Nanobody variants against a fungal CipC-like protein

A helical surface that mixes glycines and hydrophobic side chains with charged residues poses a double problem: a binder has to fit the nonpolar parts while leaving nearby charges paired or in water. The site examined here, on the CipC-like antibiotic response protein from Dikarya, was such a surface. All structures and outcomes came from computational prediction, and none was measured.

Target sequence: MAWGWEESEHAHREVYNGEQHHEGKFSHEFAAGAASFAAMKAYEDYERKEGKPVSHAFAKELIAGIVGGEVDKLAETKGMDWFDREKAHRHAKQNAEHMYEERYERRNY

Starting nanobody (VHH): QVQLVETGGGLVQPGGSLRLSCAASGFSFDLYPMGWARQVPGKGLEWVSYILQEGSAHYQSSVKGRFTISRDNAKSTVYLQMNSLKPEDTAVYYCARTYLVVTGGDPGVSANYWGQGTQVTVSS

Modelled complex:
Amino acid sequence: MAWGWEESEHAHREVYNGEQHHEGKFSHEFAAGAASFAAMKAYEDYERKEGKPVSHAFAKELIAGIVGGEVDKLAETKGMDWFDREKAHRHAKQNAEHMYEERYERRNY
Amino acid sequence: QVQLVETGGGLVQPGGSLRLSCAASGFSFDLYPMGWARQVPGKGLEWVSYILQEGSAHYQSSVKGRFTISRDNAKSTVYLQMNSLKPEDTAVYYCARTYLVVTGGDPGVSANYWGQGTQVTVSS
């Protein structure tokens, strides 16, 4: 299941700002949460500067394009073989889509 | 390992057409944007076109309207249909696995893997 914004932000903080205590123990789900949060923040920076995409479907496609680079960056930056990159990438894509839907597609009546 | 193998290059007269193909293996093709770049003799590498995972395409201005990028995720293949070819299109064309990078406000494409390239020569 996809993570929410709070869980993904926590994973991101631990991976990008944390100590080595997670070394060799990260699941692909934890790595995916961190990468999806980073991708969503990059997307939000893009949206602020370029305006909203023509549709939610296109926005999610853009985010999926960013996610792959964030997963690769995480793997290269931490120098770890502790997670399955393909599984992390697939989960990060799914999680980022859910984060987008949670923030941008829900409506209250 | 990631492999990208381009085919379809060749010699063609101005006004002609070619279709390049790039067969991908060693990764989950559906997870990545794909792109075509070219190296014109004596010049640097330039992006020609890229296509997002579900088919949204982007083109450099000099090829828009003449070139069409497409992908078949079931076959792990990306294509570049090149119509109305001009001598200035002469280059080695490379397939790339890419990702989007949004830094400094403008989106860009970056490649993590490249194919071997295929020569396209347009000569009168």
């Amino acid at each position: 299941m996809a993570w929410g914004w709070e869980e993904s932000e926590h994973a991101h903080r631990e991976v990008y700002n944390g100590e080595q205590h997670h070394e060799g123990k990260f699941s692909h789900e934890f790595a995916a949460g961190a990468a999806s949060f980073a991708a969503m923040k990059a997307y939000e920076d893009y949206e602020r500067k370029e305006g909203k995409p023509v549709s939610h479907a296109f926005a999610k496609e853009l985010i999926a394009g960013i996610v792959g680079g964030e997963v690769d960056k995480l793997a290269e930056t931490k120098g770890m073989d502790w997670f399955d990159r393909e599984k992390a990438h697939r989960h990060a894509k799914q999680n980022a889509e859910h984060m987008y839907e949670e923030r941008y597609e829900r409506r209250n009546y | 390992q990631v492999q990208l193998v381009e085919t379809g290059g060749g010699l063609v007269q101005p006004g002609g057409s070619l279709r390049l193909s790039c067969a991908a293996s060693g990764f989950s093709f559906d997870l990545y944007p794909m792109g075509w770049a070219r190296q014109v003799p004596g010049k640097g590498l330039e992006w020609v076109s890229y296509i997002l995972q579900e088919g949204s395409a982007h083109y450099q201005s000099s090829v828009k309207g003449r070139f069409t990028i497409s992908r078949d995720n079931a076959k792990s293949t990306v294509y570049l249909q090149m119509n109305s070819l001009k001598p200035e299109d002469t280059a080695v064309y490379y397939c790339a696995r890419t990702y989007l990078v949004v830094t400094g406000g403008d989106p860009g494409v970056s490649a993590n893997y490249w194919g071997q390239g295929t020569q396209v020569t347009v000569s009168s």

Residues were numbered sequentially along each chain, without an antibody numbering scheme. In the starting model, the binder's CDR1 loop met target Glu86, His89 and Arg90, CDR2 gathered around target Glu61, and CDR3 reached from target Gly65 and Gly69 across to Tyr46. Every substitution was in the binder. Each mutant was built from and compared with the reference, meaning the best design up to that point.

1. L31W+Y32N changed two CDR1 residues. Leu31 had rested against target His89 and Arg90, with a backbone hydrogen bond to His89, while Tyr32 had both touched and hydrogen-bonded that histidine. The pair was expected to hurt greatly, and no reliable binding pose emerged. Crowding by tryptophan or loss of the tyrosine ring could have been responsible.

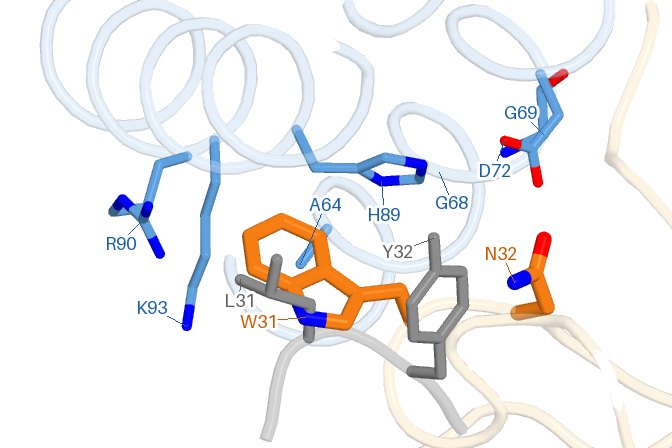
L31W+Y32N near target His89, Arg90 and Lys93, with old side chains in gray, new ones in orange and target residues in blue. Here and below, any dashes link polar atoms that lie close in one sampled model; the text counts only contacts that most of the models share.

2. P33Q+Q53Y replaced Pro33, which lay on target Gly65, and Gln53, which touched target Ala64 and hydrogen-bonded its backbone. These substitutions were expected to hurt badly, leaving the binder's placement uncertain. Both added bulk opposite very small residues, where room was probably limited.

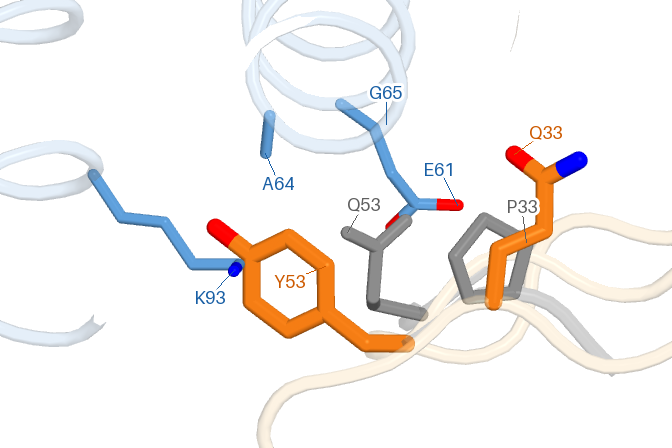
P33Q+Q53Y beside target Glu61, Ala64, Gly65 and Lys93.

3. Y99L exchanged the CDR3 tyrosine lying against target Gly69 for leucine. It was expected to help, and the mutant became the reference. Leu99 contacted target Gly68, Gly69 and Asp72, and binder Asp106 gained a salt bridge to target Lys49. However, binder Arg97 and Asn112 lost their polar links to target Asp72, and binder Leu100 lost its backbone hydrogen bond to target Gly65. A better fit over the glycines may have outweighed those losses in this version of the loop.

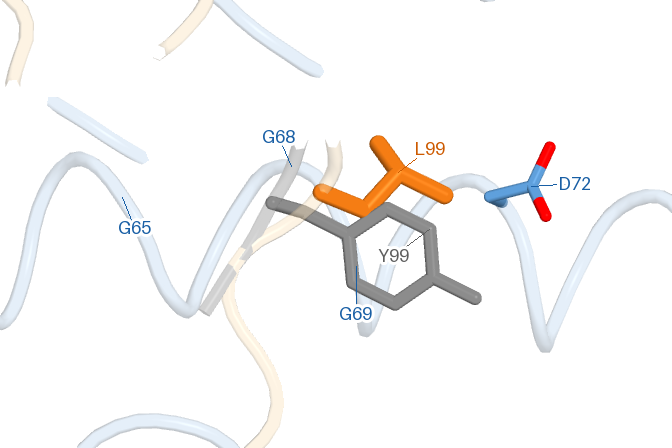
Y99L against target Gly65, Gly68, Gly69 and Asp72.

4. L31A+L99N removed two leucines, the first touching target His89 and Arg90, the second target Gly68, Gly69 and Asp72. The combination was expected to hurt severely. It gave no dependable complex, plausibly because nonpolar contact was reduced in two loops at once.

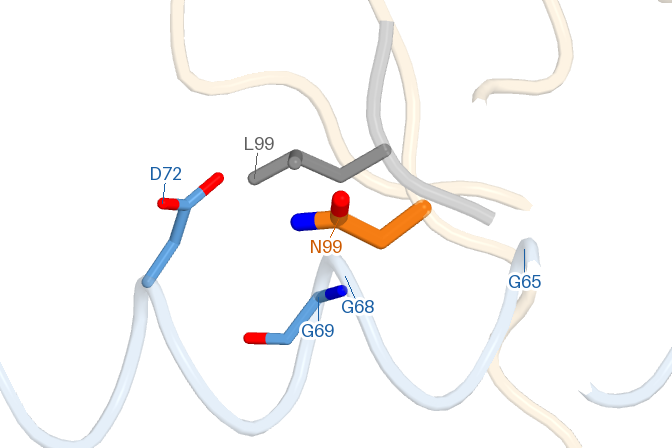
L99N with target Gly65, Gly68, Gly69 and Asp72.

5. Q53N+L100V shortened Gln53, at target Ala64, and Leu100, which sat on target Leu62, Gly65 and Ile66. Together they were expected to help, and both were carried forward. Asn53 only grazed the target, whereas Val100 kept the leucine's partners and restored the backbone hydrogen bond to Gly65. Binder Leu52 also traded contact with target Leu62 for Phe58. The smaller valine may have let the backbones approach, although neither substitution was tested alone.

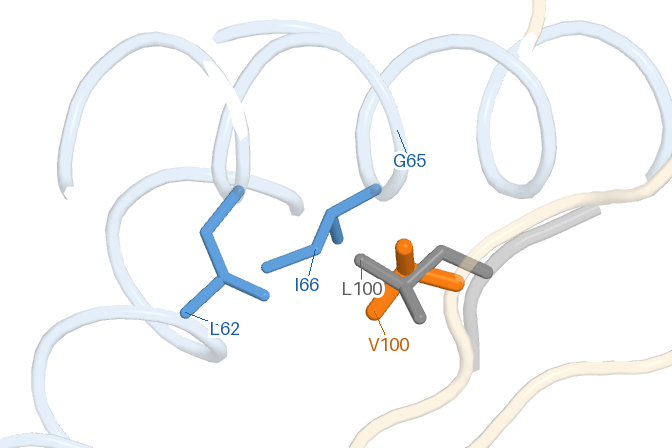
L100V among target Leu62, Gly65 and Ile66.

6. L52F+S56T enlarged two CDR2 residues. Leu52 had contacted target Phe58 and Glu61, while Ser56 had touched Phe58 and hydrogen-bonded Glu61 through backbone and side chain. This mutant was expected to hurt binding. Thr56 preserved the serine's interactions and Phe52 added target Leu62, so the contacts did not explain the decline.

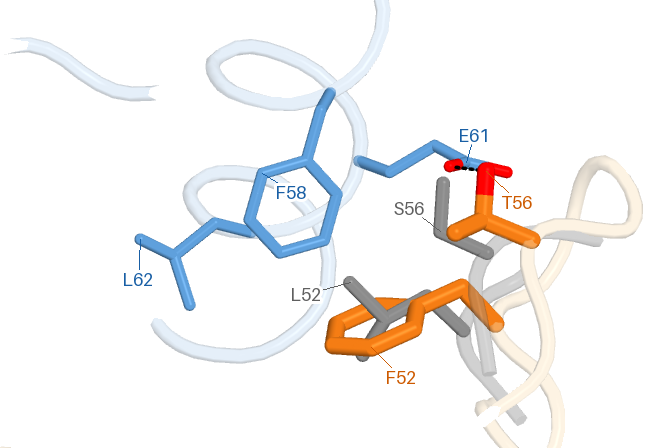
L52F+S56T facing target Phe58, Glu61 and Leu62.

7. E54T+N112T put threonine in place of Glu54, which lay against target Glu61 and bonded to it through the backbone, and Asn112, whose hydrogen bond to target Asp72 came and went between designs. The change was expected to hurt greatly, and no trustworthy pose was found. A β-branched residue might have distorted the CDR2 turn, but the two effects could not be separated.

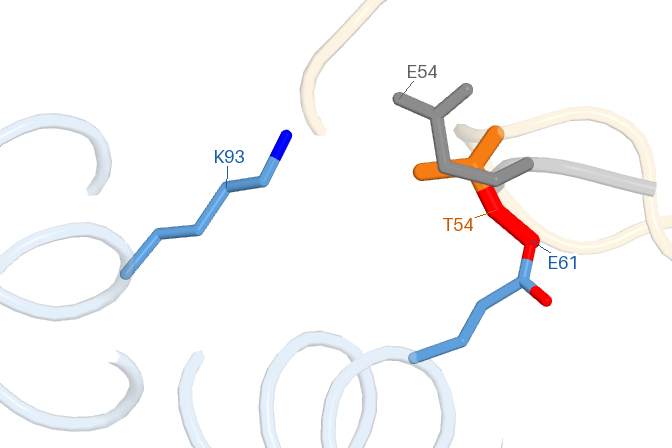
E54T near target Glu61 and Lys93.

8. S56R placed a long, positive side chain where serine had touched target Phe58 and hydrogen-bonded target Glu61. It was expected to hurt badly. Yet Arg56 kept the Phe58 contact and the backbone bond, formed a salt bridge with Glu61 and hydrogen-bonded target Ser55. These contacts offered no clear explanation, though a flexible arginine may have been a poor replacement for the short hydroxyl link.

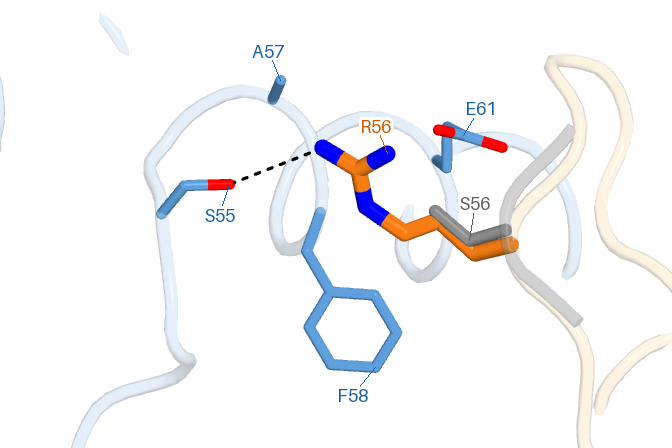
S56R with target Ser55, Ala57, Phe58 and Glu61.

9. L31F+N53Y introduced rings at Leu31, which leaned on target His89 and Arg90, and Asn53, which only brushed target Glu61, Ala64 and Lys93. The pair was expected to hurt severely, and the binder could not be placed with confidence. As in mutants 1 and 2, aromatic bulk at these positions was suspect, but it was never tested in isolation.

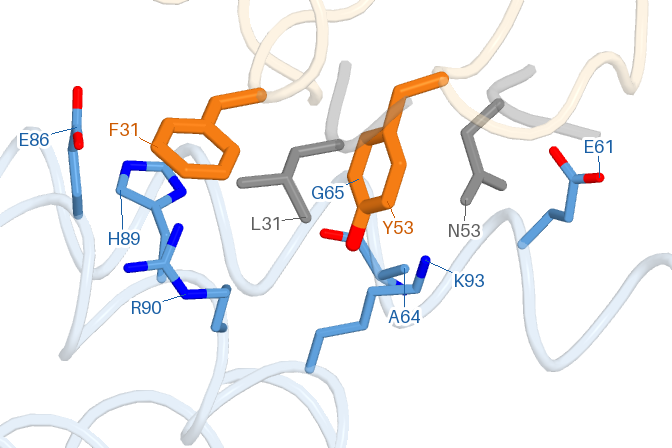
L31F+N53Y near target Glu61, Ala64, His89, Arg90 and Lys93.

10. L52N+L99H put polar residues in place of Leu52, on target Phe58 and Glu61, and Leu99, on target Gly68 and Gly69. Expected to hurt greatly, the mutant yielded no convincing complex. Either new side chain may have had to shed water without finding a hydrogen-bond partner.

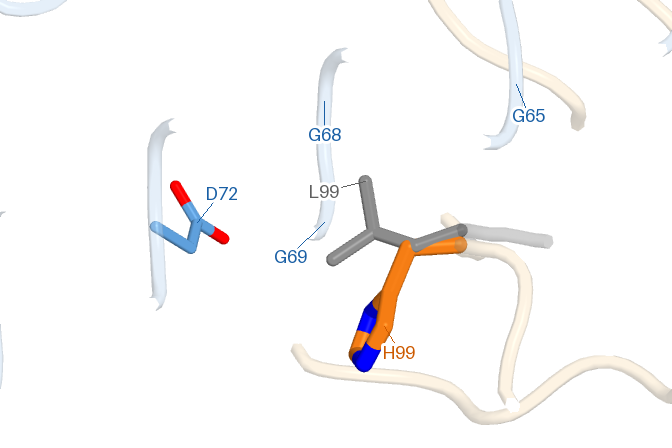
L99H overlaid on the reference pose, with target Gly65, Gly68, Gly69 and Asp72.

11. V100Q altered the valine that nestled among target Leu62, Gly65 and Ile66 and shared a backbone hydrogen bond with Gly65. This substitution alone was expected to hurt badly. No reliable pose remained, suggesting that a longer, polar side chain did not suit this close hydrophobic contact.

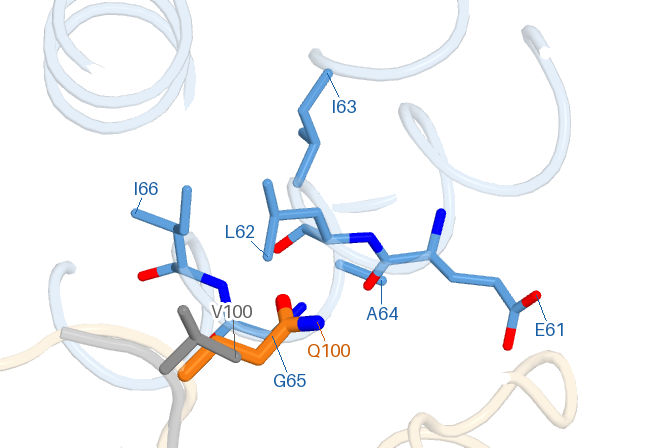
V100Q overlaid on the reference pose, with target residues Glu61 through Ile66.

12. L52N+V102L changed Leu52, next to target Phe58 and Glu61, and Val102, which fitted against target Ala42, Tyr46 and Ile66. The two were expected to hurt severely, and the binding geometry was unresolved. L52N also appeared in mutant 10, making lost hydrophobic contact a plausible cause, though crowding by Leu102 remained possible.

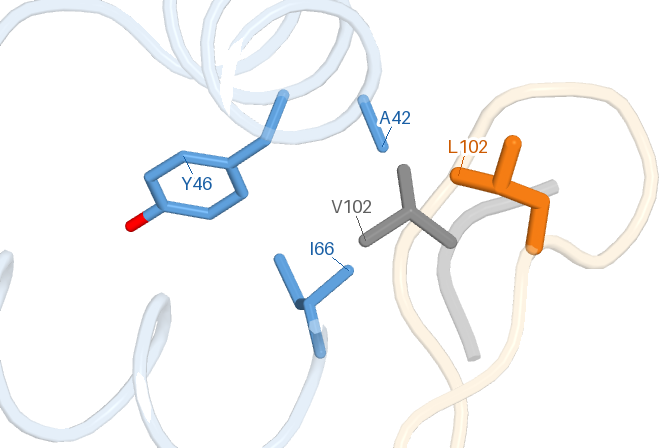
V102L overlaid on the reference pose, with target Ala42, Tyr46 and Ile66.

13. D106H replaced an aspartate that formed a salt bridge with target Lys49 but also sat near the negative charge of target Glu50. It was expected to make little difference and was not kept. His106 still touched Lys49 and now hydrogen-bonded Glu50. The new bond and the relief from repulsion perhaps balanced the lost salt bridge.

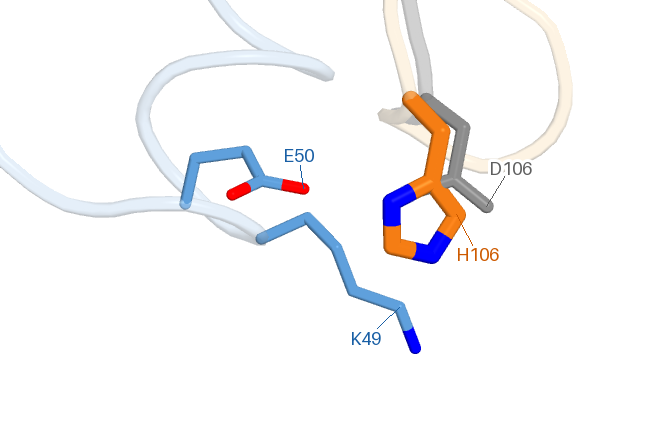
D106H beside target Lys49 and Glu50.

14. L99Y+D106H returned tyrosine to the position where leucine covered target Gly68 and Gly69, and again replaced the aspartate by target Lys49 and Glu50. The combination was expected to help and became the reference. Tyr99 lay on Gly69, His106 hydrogen-bonded Glu50, and binder Leu52 regained target Leu62. Since D106H alone had been neutral, tyrosine appeared to be the better residue here, although leucine had been preferred in mutant 3. The preference at position 99 probably depended on the substitutions made since then.

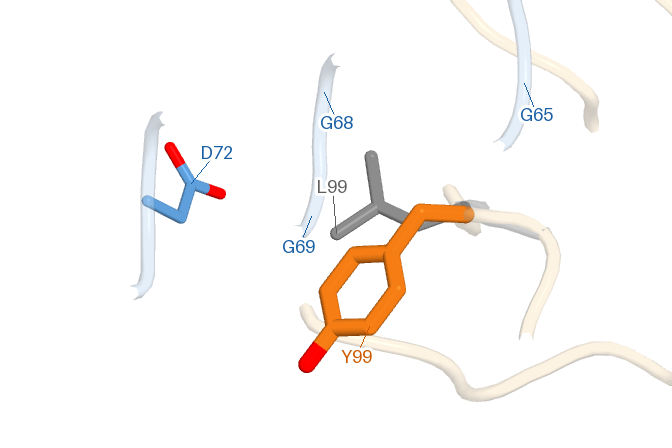
L99Y against target Gly65, Gly68, Gly69 and Asp72.

15. P107L+S110A changed Pro107, which rested on target Tyr46, and Ser110, which had no consistent target partner. The pair was expected neither to help nor to hurt, so the reference stood. Leu107 kept Tyr46 and reached target Leu62, while binder Val100 lost its Leu62 contact and Ala110 remained unengaged. One hydrophobic contact seemed simply to have replaced another.

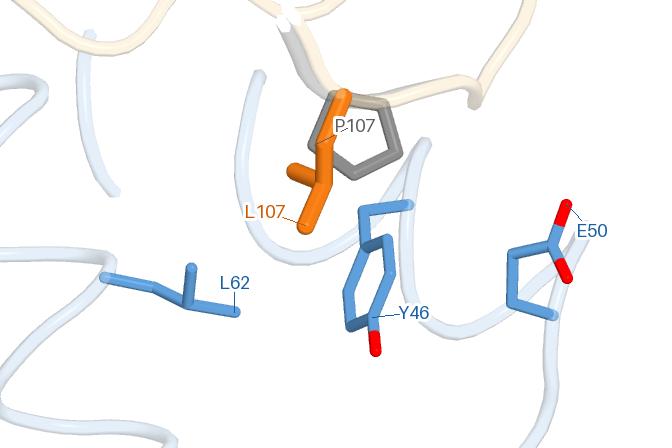
P107L with target Tyr46, Glu50 and Leu62.

16. D30E+V100E lengthened Asp30, the salt-bridge partner of target Arg90, and put a charge at Val100, amid target Leu62, Gly65 and Ile66. These substitutions were expected to hurt greatly and produced no credible pose. Given the result for V100Q, burying a carboxylate at position 100 was the likelier cause, with the effect of D30E unknown.

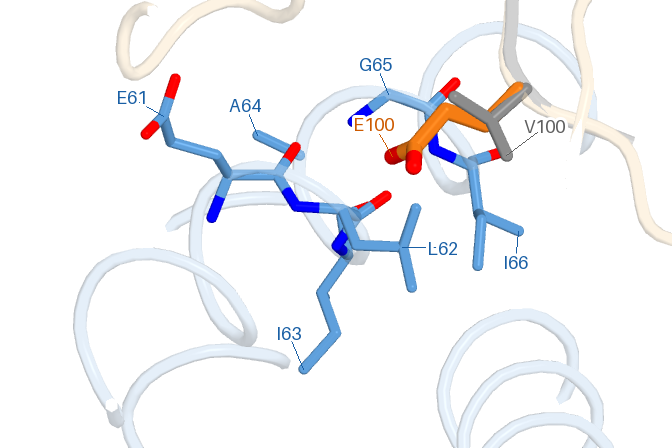
V100E overlaid on the reference pose, with target residues Glu61 through Ile66.

17. G105Y added a ring to a CDR3 glycine that only skimmed target Asp45, Tyr46, Lys49 and Glu50. It was expected to hurt. Tyr105 pressed against Glu50, binder His106 lost its hydrogen bond to that residue, and contact with target Leu62 passed from binder Val100 to Pro107. The loop may have needed glycine's small size or backbone freedom.

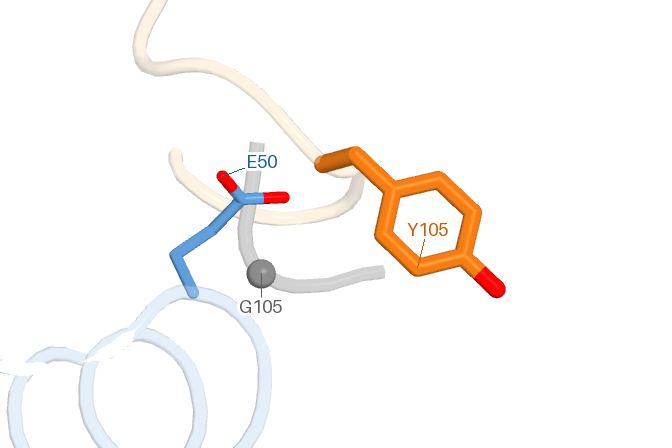
G105Y beside target Glu50, with the earlier binder overlaid on the mutant's pose.

18. E54L+V100P replaced Glu54, whose backbone bonded to target Glu61, and Val100, which touched target Leu62, Gly65 and Ile66 and bonded to the Gly65 backbone. The mutant was expected to hurt binding severely, and its placement was uncertain. Proline restricts the backbone and lacks an amide hydrogen, so it could have disrupted the Gly65 bond, but E54L may also have contributed.

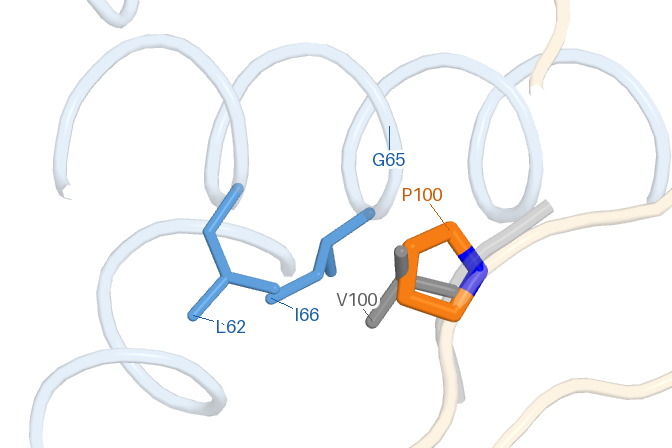
V100P among target Leu62, Gly65 and Ile66.

The best design overall was mutant 14, which differed from the start by Q53N+L100V+D106H, position 99 having returned to tyrosine. It had a confidently modelled interface and was predicted to be far better than the starting nanobody.

Final sequence: QVQLVETGGGLVQPGGSLRLSCAASGFSFDLYPMGWARQVPGKGLEWVSYILNEGSAHYQSSVKGRFTISRDNAKSTVYLQMNSLKPEDTAVYYCARTYVVVTGGHPGVSANYWGQGTQVTVSS

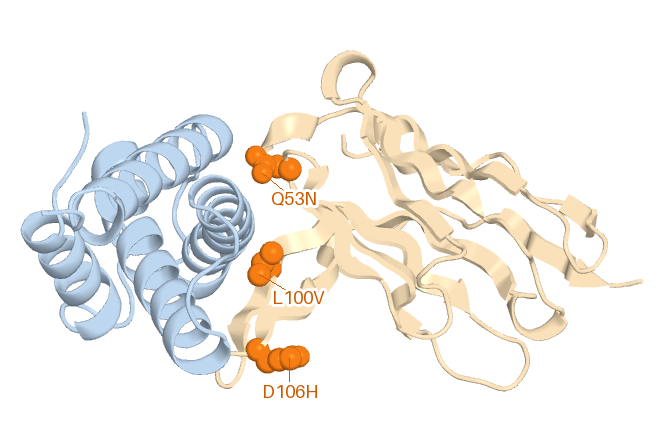
The whole final complex, with the target in pale blue, the binder in pale orange and side chains that differ from the start as orange spheres.

The predictions favored a binder that laid compact nonpolar side chains against the target's helices. The clearest case was binder Val100, on target Leu62, Gly65 and Ile66, with its backbone bonded to Gly65. Around it, binder Pro33 covered target Gly65, binder Leu52 met target Phe58 and Leu62, and binder Val102 and Pro107 met target Tyr46. Binder position 99, over target Gly69, took leucine or tyrosine depending on the surrounding sequence.

The favored polar contacts flanked this patch. The backbone of binder residues 54 to 56 and the small Ser56 hydroxyl held target Glu61, while binder Ser28, Asp30 and Tyr32, supported by Leu31, engaged target Glu86, Arg90 and His89. Binder position 106 accepted either aspartate facing target Lys49 or histidine facing target Glu50.

The predictions argued against a long polar residue at binder position 100, arginine at 56 and tyrosine at 105. Less directly, paired substitutions cast doubt on aromatics at 31 and 53 and on asparagine or histidine in place of the leucines tried at 52 and 99. Extra contacts alone were a poor guide, and close fit with intact backbone hydrogen bonds characterized the best model.